Single replacements in a nanobody against a MerR-type helix-turn-helix protein

The starting design was a 124-residue nanobody (VHH) modelled against an HTH MerR-type domain-containing protein from Desulfobacterales. All structures and binding outcomes here were predicted by computer, and none was measured.

Starting design: QVQLQESGGGLVQAGGSLRLSCATSTHSFSRYEFAWFRQAPGKEREFVAVLRSDGSSTDYANSVKNRFTISRDNAKNTVYLQMNSLKPEDTAVYYCAATLGPYSPRGMEIAANWGQGTQVTVSS

Target, possibly a single domain of the protein: MNKQTYSIGDASKKTGVSLKKLRSWESRYIPEPERIVCGERSYRRYTQDQIYLIIKIKEYQDMGFLLPVAVKKANEDISRQEPKAE

Computed backbone of the complex, before any changes:
Amino acid sequence: MNKQTYSIGDASKKTGVSLKKLRSWESRYIPEPERIVCGERSYRRYTQDQIYLIIKIKEYQDMGFLLPVAVKKANEDISRQEPKAE
Amino acid sequence: QVQLQESGGGLVQAGGSLRLSCATSTHSFSRYEFAWFRQAPGKEREFVAVLRSDGSSTDYANSVKNRFTISRDNAKNTVYLQMNSLKPEDTAVYYCAATLGPYSPRGMEIAANWGQGTQVTVSS
Repeated sequence: MNKQTYSIGDASKKTGVSLKKLRSWESRYIPEPERIVCGERSYRRYTQDQIYLIIKIKEYQDMGFLLPVAVKKANEDISRQEPKAE
Repeated sequence: QVQLQESGGGLVQAGGSLRLSCATSTHSFSRYEFAWFRQAPGKEREFVAVLRSDGSSTDYANSVKNRFTISRDNAKNTVYLQMNSLKPEDTAVYYCAATLGPYSPRGMEIAANWGQGTQVTVSS
């Protein structure tokens, strides 16, 4: 099964959300991404589901919703669609 | 959408115990993180406990540590909160919350699916 993950740079490009915003949204507005360790550094890895959530948040923001409301609406959309069991 | 229903609340004497249950309706129970929050009259809702989607990683508010235990039964799609050594300050409405992925308690206030709550009253 393909478990593609994305760097924060790729996530920013795919979602249209800046790197700074992705970092500032972490844990409060988007789920905390997994991190992988390479030497002394760790790097964020976003799943496809997380990318989709961020896209939905951005879409609601573009409609004029404040960030907390956009987050709530995006999560409601995802909950309604429930992912397939693995 | 995930539906959550809390039960098991009631009136209990200080020093007593209760077990709360949160029944869920979801095809993806094992993918959710679950938490308990509580809200006393006139206070903001506060974090109590979280159980990560790995089924074993937990964290607790300092005020309930070593007295409360969160657990889950995957076969019954149910989350539990075992509350021991209850104190009058534990009196609150207790809410079950579910998220897909790790959030801080403040993030859960925005992102989570919530139950309707169950009242716990601890008398002296």

Residues were numbered sequentially along each chain, not by an antibody scheme. The nanobody sat on the target mainly through CDR1 and CDR3. In CDR1, T26, H27 and S28 hydrogen-bonded to the target's tail at E82 and P83, and R31 paired with target D49. In CDR3, P102, Y103 and S104 followed the target loop from S27 to E32, while I110 rested against target Y29, P68 and V71. Each trial made one replacement in the parent, the best design up to that point.

Trial 1. The predicted binding outcome for G to L at position 107, compared with the parent, was a large loss. This CDR3 glycine had only grazed target S27 and R28, and the leucine variant could not be placed with confidence. A branched side chain may have crowded the target loop or distorted CDR3.

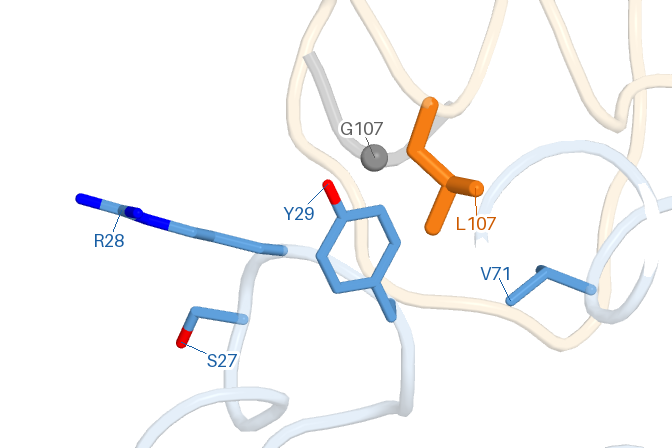
G to L at position 107, with the old residue in gray, the new one in orange, and target S27, R28, Y29 and V71 in blue. In every panel, a dashed line is a polar contact in that particular model; the text goes by what most predictions agree on, which may be fewer bonds.

Trial 2. Of the parent and the variant with R to D at position 106, the better predicted binder was the parent, by far. In CDR3, R106 had lain near the like charge of target R28, so an acid might have been expected to help. Yet the variant had no reliable pose, and the contacts did not explain why.

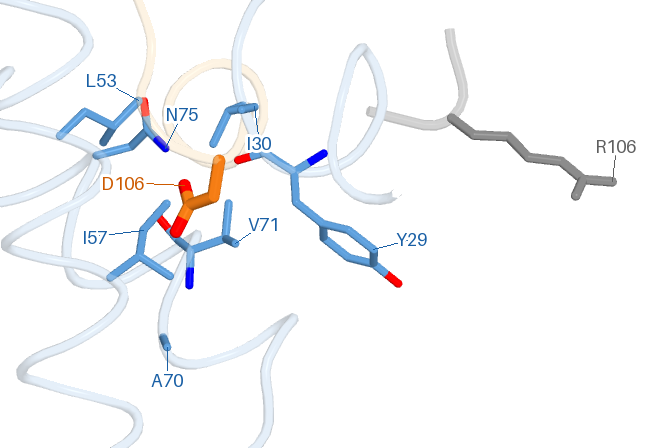
R to D at position 106, laid onto the parent's pose, with target Y29, I30, L53, V71 and N75.

Trial 3. As far as predicted binding went, A to N at position 111 was strongly detrimental. This CDR3 alanine had lightly touched V71 and N75 on a target helix. Asparagine left the binding mode uncertain, perhaps because a larger, polar group fitted poorly beside the valine.

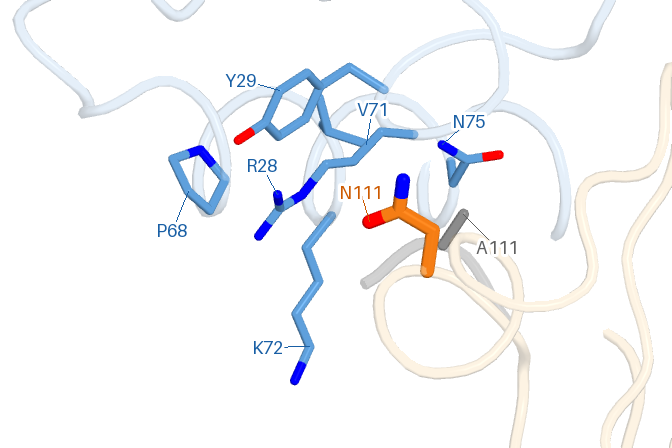
A to N at position 111, laid onto the parent's pose, with target P68, V71, K72 and N75.

Trial 4. For G to N at position 107, the computed outcome against the parent was a heavy loss. Glycine's faint contact with target S27 and R28 gave way to an unresolved interface. Since polar and nonpolar side chains had both fared badly, the position probably depended on glycine's small size or backbone freedom.

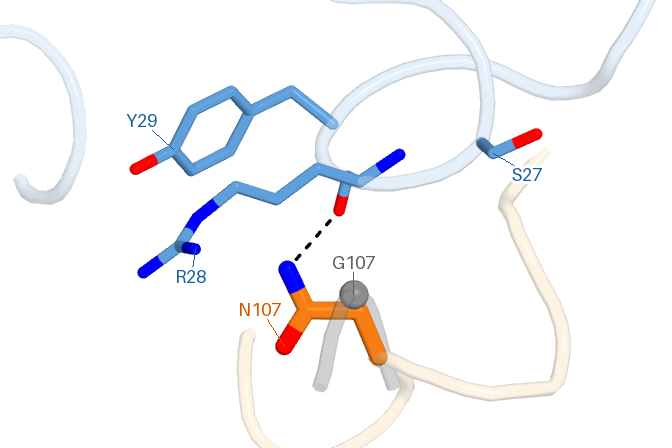
G to N at position 107, with target S27, R28 and Y29.

Trial 5. Between the parent and the variant with S to D at position 28, the prediction strongly favored the parent. The CDR1 serine had hydrogen-bonded to the backbone of target P83, whereas the variant had no dependable placement. Aspartate's side chain cannot ordinarily donate a hydrogen bond, and target E82 and E86 may also have repelled it.

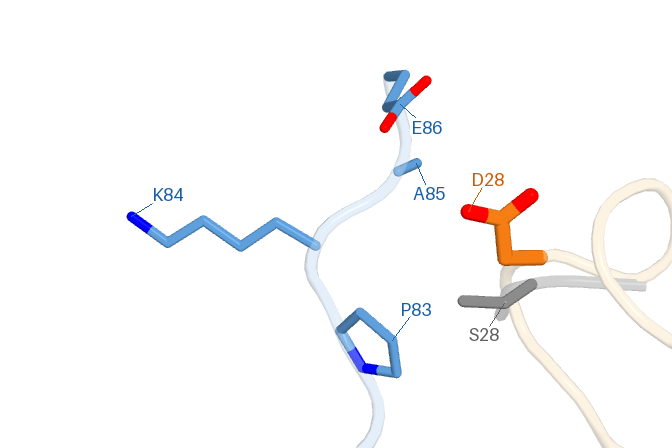
S to D at position 28, laid onto the parent's pose, with target P83, K84, A85 and E86.

Trial 6. For modelled binding, S to N at position 104 was very harmful. This CDR3 serine had nestled against target S27, making a backbone-to-backbone hydrogen bond and a further bond to that residue's main chain. No convincing complex emerged with asparagine, whose extra length may have prevented so close an approach.

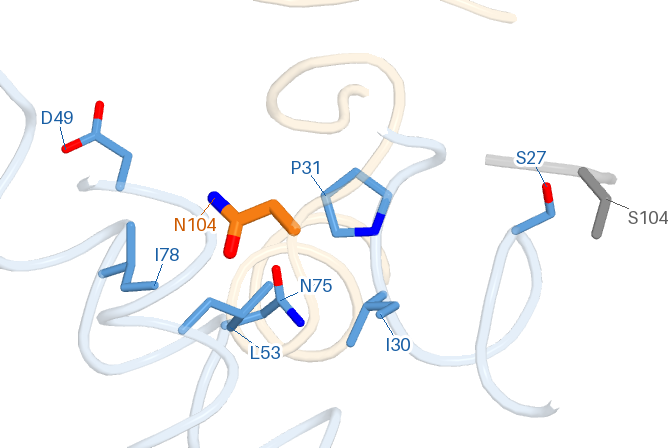
S to N at position 104, laid onto the parent's pose, with target S27, I30 and P31.

Trial 7. The predicted result of Y to T at position 103, relative to the parent, was a large loss. The CDR3 tyrosine had lain against target I30 and P31. The threonine variant had no clear pose, and its short side chain probably could not cover that nonpolar surface as the ring had.

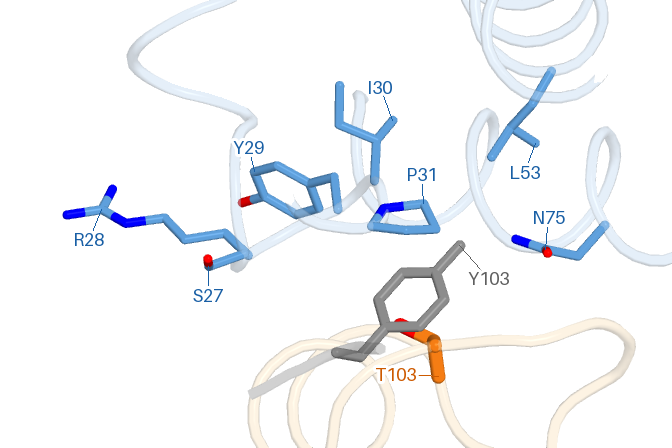
Y to T at position 103, with target Y29, I30, P31, L53 and N75.

Trial 8. Of the parent and the variant with Y to N at position 32, the parent was expected to bind much better. This CDR1 tyrosine had only brushed target S79, too little contact to explain why the variant could not be placed reliably. The ring may have supported the nanobody's own loops.

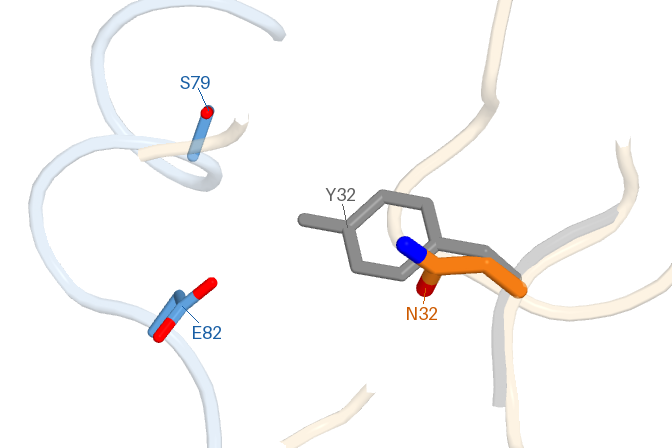
Y to N at position 32, laid onto the parent's pose, with target S79 and E82.

Trial 9. In terms of computed binding, N to Y at position 113 was strongly detrimental. Near the end of CDR3, N113 had made marginal contact with target S79. With tyrosine the pose became doubtful, possibly because there was no room for a ring beside the target helix.

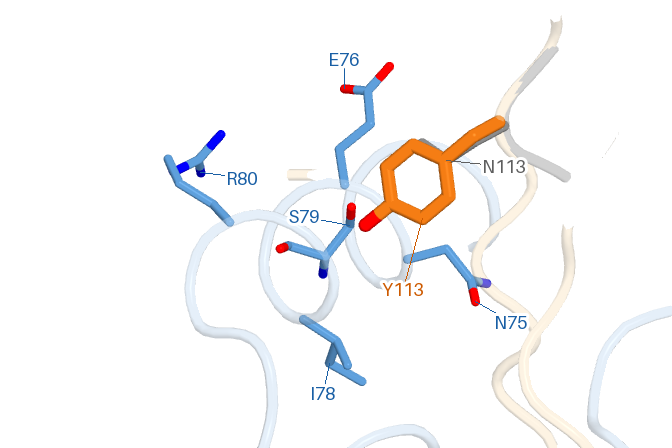
N to Y at position 113, laid onto the parent's pose, with target N75, E76, I78, S79 and R80.

Trial 10. With the parent as the reference, A to R at position 111 gave a steep loss in predicted binding. Alanine had just reached target V71 and N75, and arginine yielded no trustworthy arrangement. Together with the asparagine result, this suggested a space that suited only a small side chain.

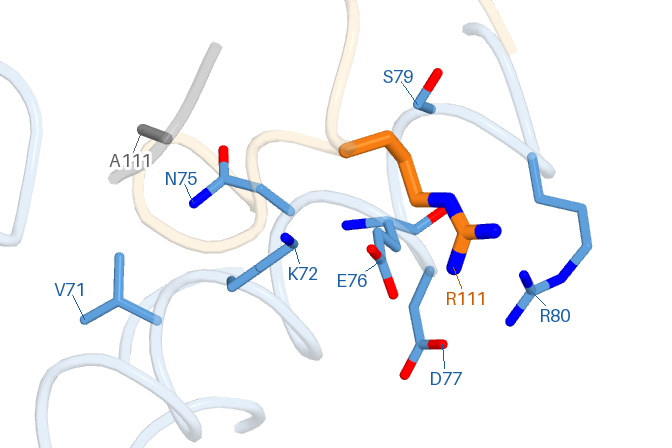
A to R at position 111, laid onto the parent's pose, with target V71, K72, N75 and E76.

Trial 11. Between the parent and the variant with R to E at position 31, the better modelled binder was the parent, by a wide margin. In CDR1, R31 had formed a salt bridge with target D49 and leaned on P83. The variant's placement was uncertain, but reversing the charge plausibly turned that attraction into repulsion.

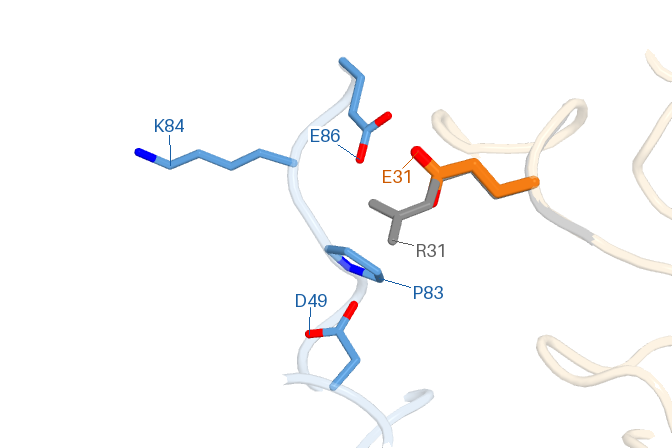
R to E at position 31, laid onto the parent's pose, with target D49, P83, K84 and E86.

Trial 12. As far as expected binding went, L to K at position 100 was highly unfavorable. This CDR3 leucine had skimmed target P31, I78 and P83, all nonpolar. Lysine gave no well-defined complex, perhaps because a charge was costly to bury in those surroundings.

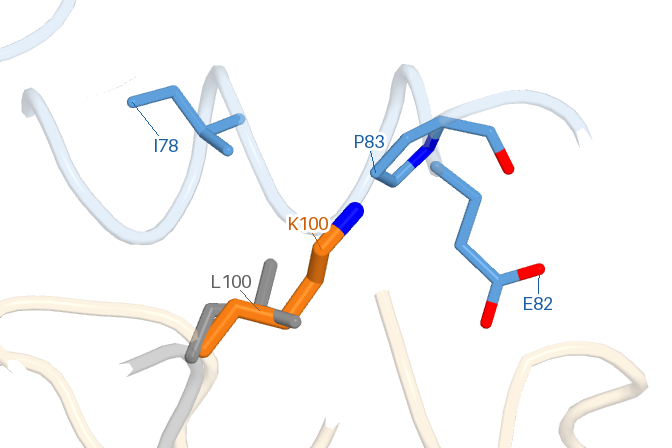
L to K at position 100, laid onto the parent's pose, with target I78, E82 and P83.

Trial 13. The computed outcome for N to Q at position 113, against the parent, was a large loss. Asparagine had scarcely met target S79, yet the same amide on a longer arm left the pose unresolved. As tyrosine had also lost, a tight limit on size seemed plausible, though the contact alone did not establish one.

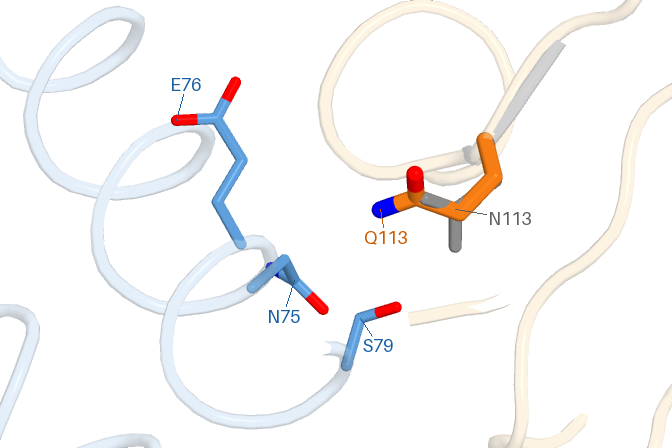
N to Q at position 113, laid onto the parent's pose, with target N75, E76 and S79.

Trial 14. Of the parent and the variant with Y to R at position 103, the parent was the far better predicted binder. The variant could not be positioned with confidence. Arginine offered the length that threonine lacked, so target I30 and P31 appeared to prefer an uncharged ring to reach alone. The starting design remained the parent.

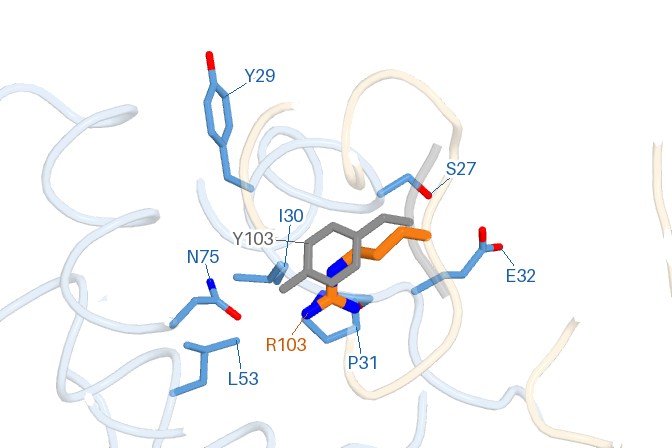
Y to R at position 103, laid onto the parent's pose, with target I30, P31, E32, L53 and N75.

Trial 15. For predicted binding, S to N at position 28 was beneficial. Serine had hydrogen-bonded to the backbone of target P83, and asparagine reached that of A85 as well. Elsewhere, binder Y103 gained contact with target R28 and Y29. Given the loss with similarly sized aspartate, a neutral hydrogen-bond donor seemed to suit the target's tail. This variant became the parent.

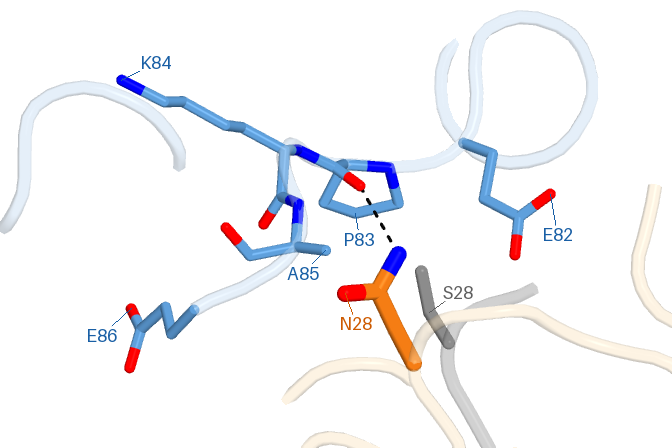
S to N at position 28, with target E82, P83, K84, A85 and E86.

Trial 16. The modelled outcome for P to R at position 102, compared with the new parent, was a gain. In that parent, this CDR3 proline had made only a main-chain hydrogen bond with target E32. Arginine kept the bond and also lay against E32, while binder Y103 lost its contact with target R28 and Y29. A positive charge near the glutamate may have helped, although no salt bridge appeared. The replacement was carried forward alongside N28.

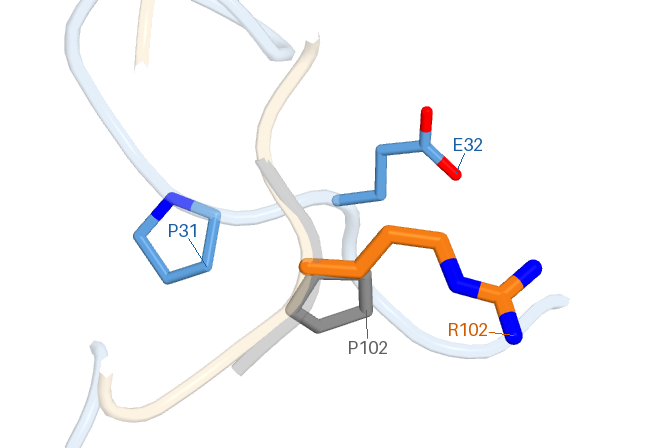
P to R at position 102, with target P31 and E32.

Trial 17. Of the parent and the variant with G to F at position 101, the better predicted binder was the variant. This CDR3 glycine had hardly reached target P31, whereas phenylalanine settled against P31, D49, Q50, L53 and I78. The ring probably filled a vacant, partly hydrophobic hollow between the target's loop and helices. Binder Y32 also gained a hydrogen bond to target E82, and binder Y103 and A111 closed against target N75. The replacement was kept.

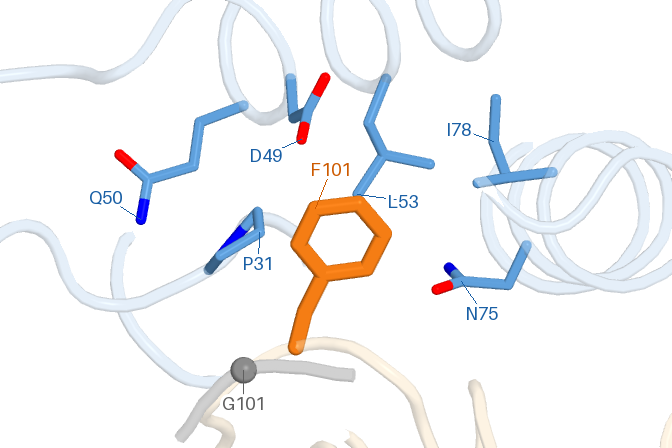
G to F at position 101, with target P31, D49, Q50, L53, N75 and I78.

The best design overall combined S to N at position 28, G to F at position 101 and P to R at position 102. It had a confidently modelled interface and was predicted to bind far better than the starting design.

Final design: QVQLQESGGGLVQAGGSLRLSCATSTHNFSRYEFAWFRQAPGKEREFVAVLRSDGSSTDYANSVKNRFTISRDNAKNTVYLQMNSLKPEDTAVYYCAATLFRYSPRGMEIAANWGQGTQVTVSS

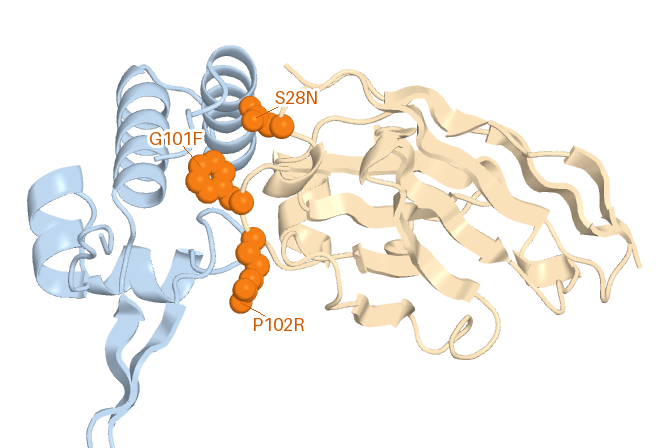
The whole final complex, with the target in pale blue, the nanobody in pale orange and the replaced side chains N28, F101 and R102 as orange spheres.

Against this target, the predictions favored a CDR3 that combined nonpolar packing with backbone pairing. Aromatic residues suited position 101, among target P31, L53 and I78, and position 103, where tyrosine ended against target R28, I30 and P31 with a hydrogen bond to N75. Arginine at 102 and a compact serine at 104 paired with the main chain of target E32 and S27, respectively. Binder I110 covered target Y29, P68 and V71, though it was never varied. In CDR1 the predictions favored polar partners: a positive residue at 31 for target D49, and neutral donors for the acidic tail, where binder T26, N28 and Y32 all bonded to target E82 in the final model.

The predictions disfavored acids at binder positions 28, 31 and 106, lysine at 100, loss of the ring at 32 or 103, and larger side chains at 104, 107, 111 and 113. Light contact alone was a poor sign of room to grow. Among the lightly touching positions tried, added bulk improved predicted binding only at 101, where a nonpolar ring could reach a matching target surface.